User: The target is a bacterial HEPN domain-containing protein: MEEKKKELALYRLKQAEETFDEAEFLLNGKKSPRAVINRIYYSMFYAVLALLIFEPYSSSKHSGVLSYFNVRFIKDGIFTTEMGEAINTAFEIRQRGDYKEYVELTSEQVEPFLEKTEKFIKEVKSYLQAKSLI

The starting nanobody, numbered sequentially along its chain, is: QVQLQESGGGLVQPGGSLRLSCAASGLTIGSAMASWYRQAPGKERELVATTIAFINLTQYADSVKGRFTISRDNAKNTVSLQMNSLKPEDTAVYYCNLRPLYTGDFEDYWGQGTQVTVSS

Computed backbone of the complex, before any changes:
């Protein structure tokens, strides 16, 4: 039971890290800032999925996953408000790009986001390690 | 119990200026996506300007670029829209919109709107 959850959490963390590498590759290749932000969002989202494996929560809807994470881990002070800002900003930009409320991005705006995303993933991983869950 | 209070609307001649302000309570503006929308009679509400401090984003509708400036004052917890070189087509009700980003509530908060009328 705990061994299966650990395996799934490690898989999700690997997804997060691979997706972050894709975001970095796209940015270094001077590809669309929207493509970079999409990978930034999913890298953090997969890290949250790893975190939620050990929580009493079972939905795959993005807004539900994020709402649970924000209440359980951000509002309660387990993770910093900067981490909440990072994933929620990425989610909002991704969502608005799919609708009439277009948000135009530049590489200068996206580049600092990569460092915050890398920190996000490392903090989630460190939390899981400190709790001996992985 | 988020409250948004808009001010600064009014009647102005073409070429004039107005400064709209949105004071927030119950919500930290520095950690929110802040936007101004406007709605003219018989038209759909349209986005005018957006700012996100977290990624230093500021964006404007094409129709207002170079004339309008969105800004924040974190000490006063206000977001403002400086509107210069106003035109009759800028006549509308202007709405402040805030969406918190630090909690992920995904709730939009709206002001009551302030009328801007640009006419000779």
């Amino acid at each position: 039971m705990e061994e299966k959850k650990k395996e799934l959490a490690l898989y999700r963390l690997k997804q997060a890290e691979e997706t972050f590498d894709e975001a970095e590759f796209l940015l270094n290749g001077k590809k669309s800032p929207r493509a970079v932000i999409n990978r930034i969002y999913y890298s953090m989202f997969y890290a949250v999925l790893a975190l939620l494996i050990f929580e009493p929560y079972s939905s795959s809807k993005h807004s539900g996953v994020l709402s649970y994470f924000n209440v359980r881990f951000i509002k309660d002070g387990i993770f910093t408000t900067e981490m909440g800002e990072a994933i929620n900003t990425a989610f909002e930009i991704r969502q608005r790009g799919d609708y009439k409320e277009y948000v135009e991005l530049t590489s200068e705006q996206v580049e600092p986001f990569l460092e915050k995303t890398e920190k996000f993933i490392k903090e989630v991983k460190s939390y899981l390690q400190a709790k001996s869950l992985i | 119990q988020v409250q948004l209070q808009e001010s600064g609307g009014g009647l102005v001649q073409p070429g004039g200026s107005l400064r709209l302000s949105c004071a927030a309570s119950g919500l930290t503006i520095g950690s929110a996506m802040a936007s101004w929308y406007r709605q003219a009679p018989g038209k759909e509400r349209e986005l005018v300007a957006t700012t996100i401090a977290f990624i230093n984003l500021t964006q404007y509708a094409d129709s207002v670029k170079g004339r309008f400036t969105i800004s924040r004052d974190n000490a006063k917890n206000t977001v403002s829209l400086q509107m210069n070189s106003l035109k009759p087509e800028d006549t509308a009700v202007y709405y402040c919109n805030l969406r918190p980003l630090y909690t992920g509530d995904f709730e939009d908060y709206w002001g009551q709107g302030t009328q801007v009328t640009v006419s000779s």

Expert: All structures and outcomes here are computed predictions of the interface, not measurements.

User: Would you expect Glu107Arg to help this binder engage the target?

Expert: No, predicted engagement seems unaffected. Neither side chain makes steady contact with the target from this CDR3 position, which may be why reversing the charge matters so little. The starting design remains the parent.

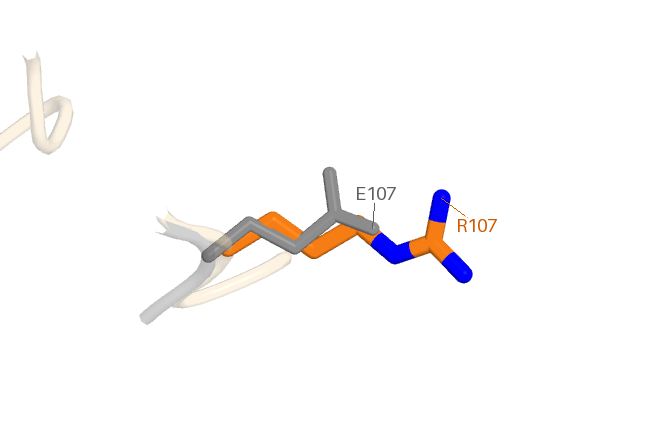
Glu107Arg is shown with the old side chain gray and the new one orange; target residues, blue in close-ups, are too distant to appear here. Only one of the repeated predictions is pictured each time, with dashes for its possible hydrogen bonds; some don't hold up in repeat predictions, and the text doesn't count them.

User: Say whether Phe54Leu raises binding.

Expert: It doesn't; it lowers predicted binding. In CDR2, Phe54 rests against a helical patch formed by target Glu85, Ala86, Thr89, Phe113 and Lys116. The mutant cannot be placed reliably, so it is only an inference that leucine fills this patch less well than a broad ring.

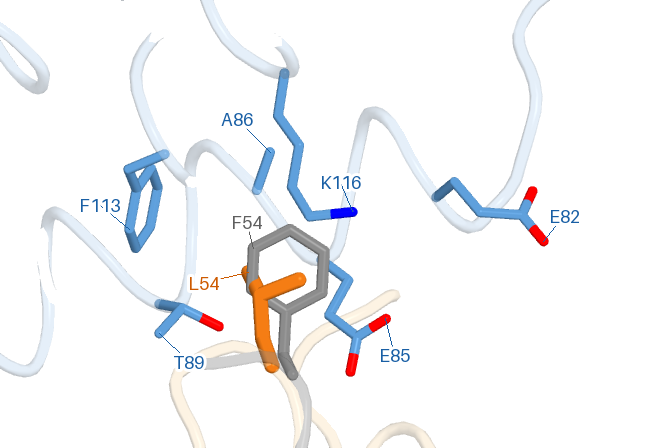
Phe54Leu is shown with target Glu85, Ala86, Thr89, Phe113 and Lys116.

User: I'm curious whether Met33Lys/Thr58Ile/Gln59Phe holds the target more firmly than the parent does.

Expert: Yes, more firmly in the prediction, and it becomes the parent. In CDR1, Met33 lies against target Arg96, whereas Lys33 forms salt bridges with target Glu92 and Glu101 and a hydrogen bond to target Tyr102. A positive charge seems well suited to this acidic pair.

In CDR2, Gln59 touches target Val103 and hydrogen-bonds to the Glu104 backbone, while Phe59 lies along target Lys100, Glu101 and Glu104. Position 58 goes from no steady contact to grazing target Gln109. Binder Ile52 and Leu57 also gain contact with target Tyr102, though some packing is lost elsewhere. No single swap can take the credit.

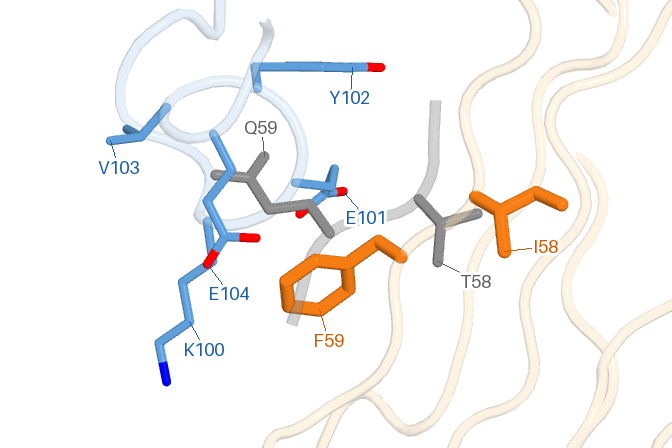
Gln59Phe and Thr58Ile are shown with target Lys100 through Glu104.

User: Say whether Leu57Gln/Arg99Glu/Gly104Ser hurts or helps binding.

Expert: It hurts predicted binding badly. In the parent, CDR2 Leu57 nestles against target Glu101, Tyr102 and Leu105. In CDR3, Arg99 forms a salt bridge with target Glu92, and Gly104 skims target Asn70 and Asn88. The mutant has no dependable placement. Putting an acid beside target Glu92 and making position 57 polar are both plausible causes.

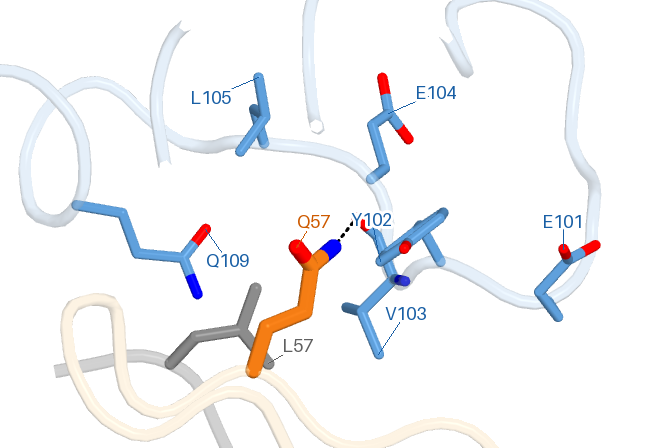
Leu57Gln is shown with target Glu101 through Leu105 and Gln109.

User: Would you expect Phe54Gln/Phe59Tyr/Phe106Tyr to help engagement?

Expert: No, it is expected to hinder engagement. Gln54 hydrogen-bonds to target Glu85 but gives up the rest of the ring's patch. Tyr59 keeps the same partners, while CDR3 Tyr106 loses phenylalanine's hold on target Asn88 and Phe91. Either loss of packing could be responsible, despite a new contact between binder Thr103 and target Lys75.

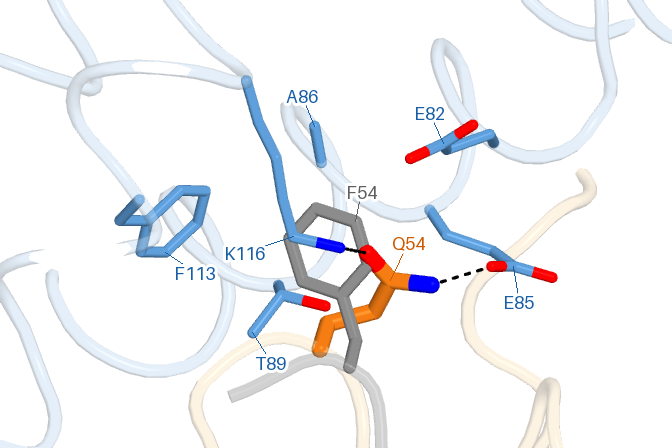
Phe54Gln is shown with target Glu85, Thr89, Phe113 and Lys116.

User: Say whether Ser31His/Glu107Arg raises binding.

Expert: It does in the prediction, and both swaps carry forward. Like serine, CDR1 His31 touches and hydrogen-bonds to target Glu85. Arg107 still has no steady partner, and binder Ile55 loses contact with target Thr89. Since Glu107Arg alone is neutral in the starting design, histidine is the likelier contributor, but the contacts don't explain the gain.

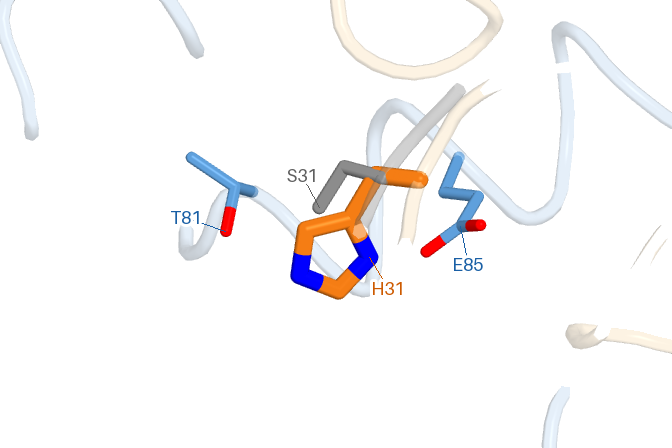
Ser31His is shown with target Thr81 and Glu85.

User: Does Gly30Arg/Leu57Gly leave the target bound more firmly than the parent does?

Expert: No, it is predicted to bind far less firmly. CDR1 position 30 only grazes target Glu85 with either residue. Gly57 gives up leucine's packing against target Glu101, Tyr102 and Leu105 and merely brushes target Gln109. Losing that hydrophobic side chain is the likelier cause, though the swaps are not separated.

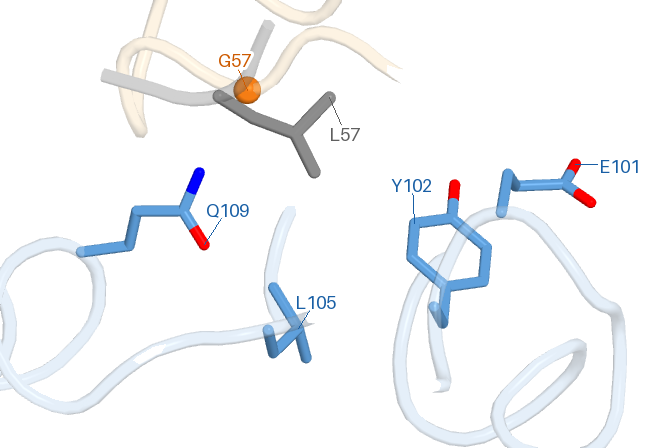
Leu57Gly is shown with target Glu101, Tyr102, Leu105 and Gln109.

User: Does Phe54Leu/Tyr102Trp hurt or help the binder?

Expert: It hurts modelled binding. Leu54 keeps most of the ring's partners but loses target Ala86. In CDR3, the binder's Tyr102 only skims the surface, whereas Trp102 settles against target Thr81 and Glu85. The added packing apparently fails to offset a swap that is already unfavorable alone.

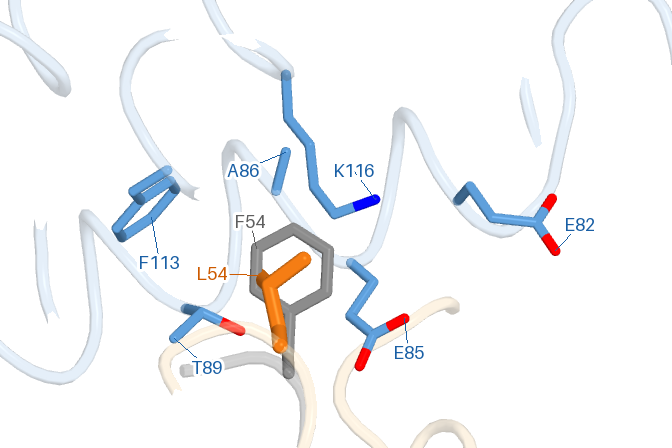
Phe54Leu is shown with target Glu85, Ala86, Thr89 and Phe113.

User: Would you expect Lys33Arg/Leu57Val/Arg99Lys to help engagement?

Expert: No, predicted engagement weakens. Arg33 loses lysine's salt bridges and hydrogen bond, and the shorter Val57 scarcely reaches the surface that leucine covers. Lys99 preserves the salt bridge to target Glu92, still near the like charge of target Arg96. All three swaps conserve chemical character, which suggests that shape and reach matter too.

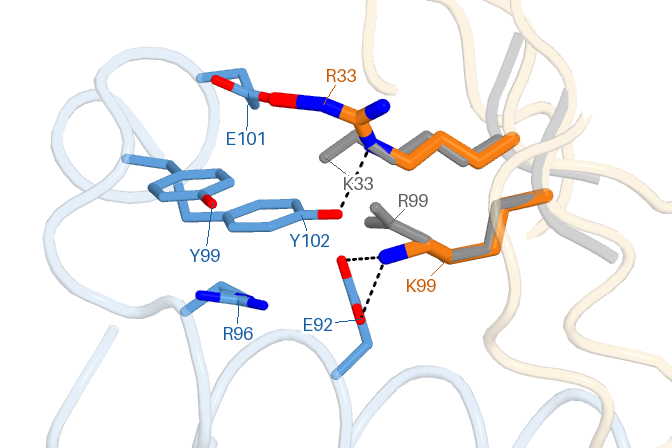
Lys33Arg and Arg99Lys are shown with target Glu92, Arg96, Glu101 and Tyr102.

User: Say whether Lys33Arg alone raises binding.

Expert: It doesn't; computed binding falls. Arg33 keeps the salt bridge to target Glu101 and the hydrogen bond to target Tyr102, but loses the bridge to target Glu92. Lysine's compact charged tip probably fits between the two acids better than arginine's wide, flat group.

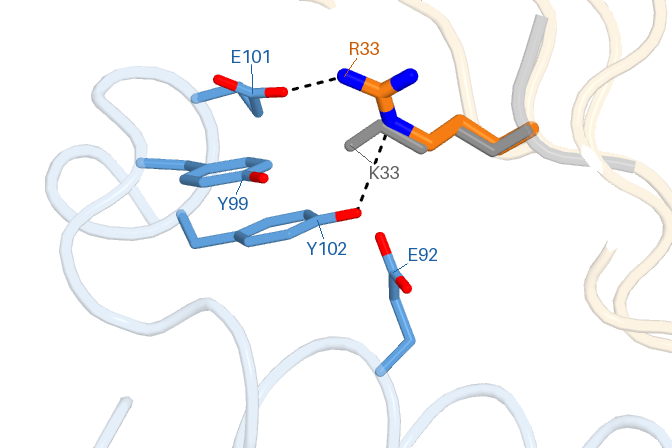
Lys33Arg is shown with target Glu92, Tyr99, Glu101 and Tyr102.

User: I'm curious whether Phe54Lys holds the target more firmly than the parent does.

Expert: No, less firmly, as modelled. Of the ring's partners, Lys54 retains only target Glu85. The binder shifts, and although it finds some new packing, its Lys33 loses the bonds to target Glu101 and Tyr102. This suggests that the ring also helps position the rest of the interface.

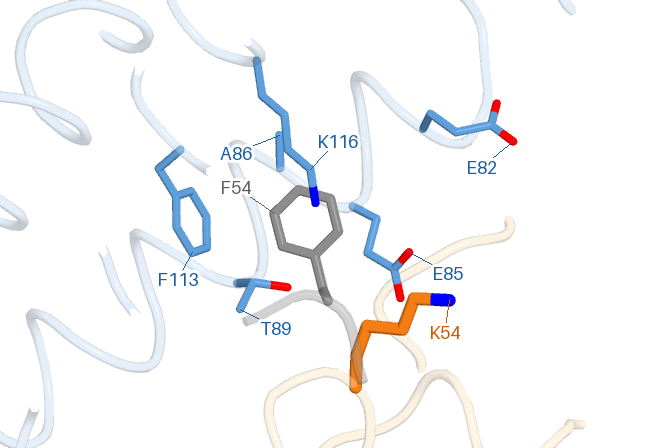
Phe54Lys is shown with target Glu82, Glu85, Phe113 and Lys116.

User: Say whether Phe54Asp hurts or helps binding.

Expert: It hurts predicted binding severely. Asp54 gains a salt bridge with target Lys116, but sits near the negative target Glu85 and loses the ring's packing. Again the binder shifts, breaking the bonds from its Lys33 to target Glu101 and Tyr102. A new charge pair seems a poor trade for covering this partly nonpolar patch.

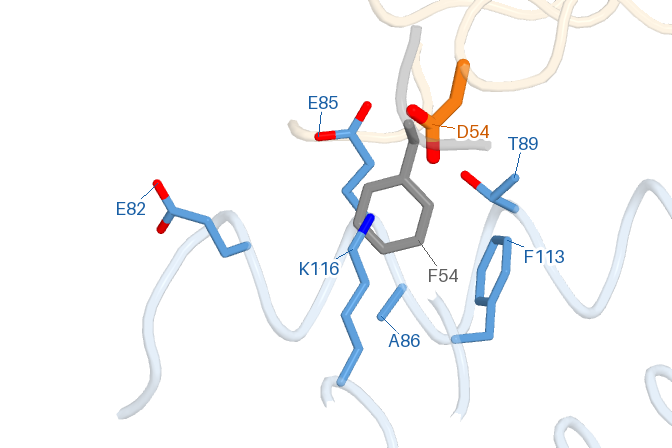
Phe54Asp is shown with target Glu85, Thr89, Phe113 and Lys116.

User: Would you expect His31Val/Phe54Leu to help engagement?

Expert: No, it is expected to hinder engagement greatly. Val31 still touches target Glu85 but cannot make histidine's hydrogen bond. Leu54 here reaches all of phenylalanine's partners, so its contacts reveal no defect. The lost bond may compound a poorer fit by leucine.

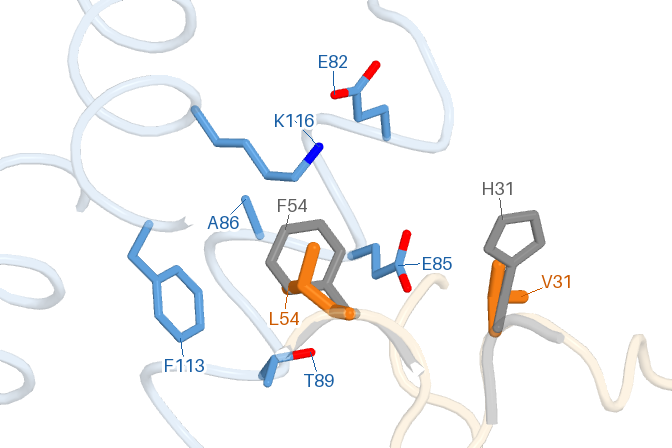
His31Val and Phe54Leu are shown with target Glu85, Ala86, Thr89 and Phe113.

User: Say whether Phe54Ser/Phe106Asp raises binding.

Expert: It doesn't; predicted binding drops. Ser54 only brushes target Glu85 and Thr89, while Asp106 leaves target Asn88 and Phe91 and just grazes Ser67 on the target. Binder Leu57 also loses target Leu105. Small polar side chains probably cannot replace the aromatic packing, though each swap's share is unknown.

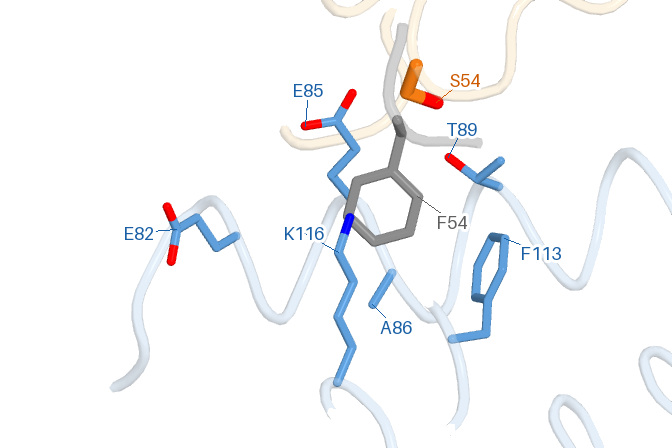
Phe54Ser is shown with target Glu85, Ala86, Thr89 and Phe113.

User: Does His31Arg leave the target bound more firmly than the parent does?

Expert: Yes, more firmly in the prediction, making it the new parent. Arg31 still lies against target Glu85, but replaces histidine's hydrogen bond with a salt bridge and adds a hydrogen bond to target Thr81. Its length and charge seem to suit this acidic helix. Binder Tyr102 also settles against target Glu85, although framework Asp62 comes near the like charge of target Glu104.

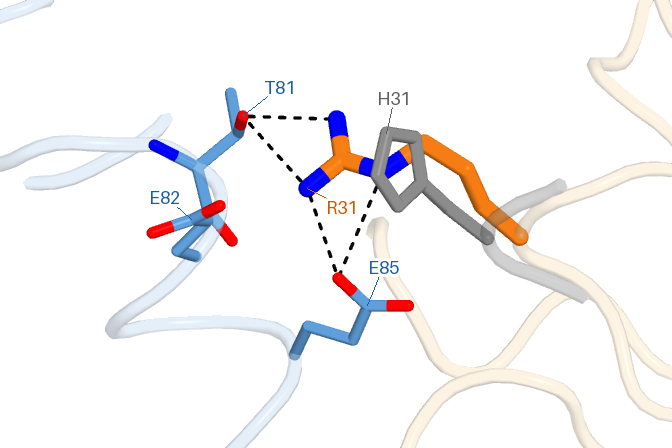
His31Arg is shown with target Thr81, Glu82 and Glu85.

User: Which design is best overall?

Expert: The one carrying Ser31Arg/Met33Lys/Thr58Ile/Gln59Phe/Glu107Arg. Its interface is confidently modelled, and its predicted binding is far better than the starting design's.

Its sequence is: QVQLQESGGGLVQPGGSLRLSCAASGLTIGRAKASWYRQAPGKERELVATTIAFINLIFYADSVKGRFTISRDNAKNTVSLQMNSLKPEDTAVYYCNLRPLYTGDFRDYWGQGTQVTVSS

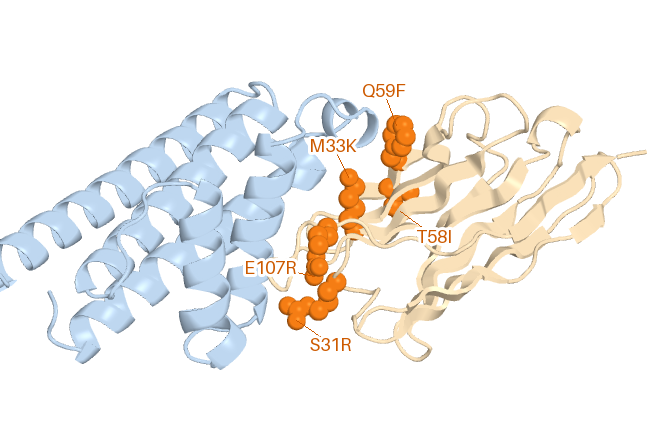
The whole complex is shown with the target pale blue, the binder pale orange and the side chains that differ from the start as orange spheres.

User: What does this target want from a binder?

Expert: The predictions favor well-placed positive charges in CDR1: arginine at 31 for target Glu85 and Thr81, and lysine rather than arginine at 33 to span target Glu92 and Glu101. They also favor phenylalanine at 54, covering the helical patch around target Ala86 and Phe113. Leucine, lysine and aspartate each do worse there as single swaps.

With less certainty, because these positions change only in combination, they favor binder Leu57 and Phe59 against target residues 100 to 105, a positive residue at 99 for target Glu92, and Phe106 against target Asn88 and Phe91. Charge at binder position 107 seems unimportant. They disfavor shrinking the hydrophobic side chains or making them polar, removing the polar contact at 31, and placing acids beside the target's glutamates.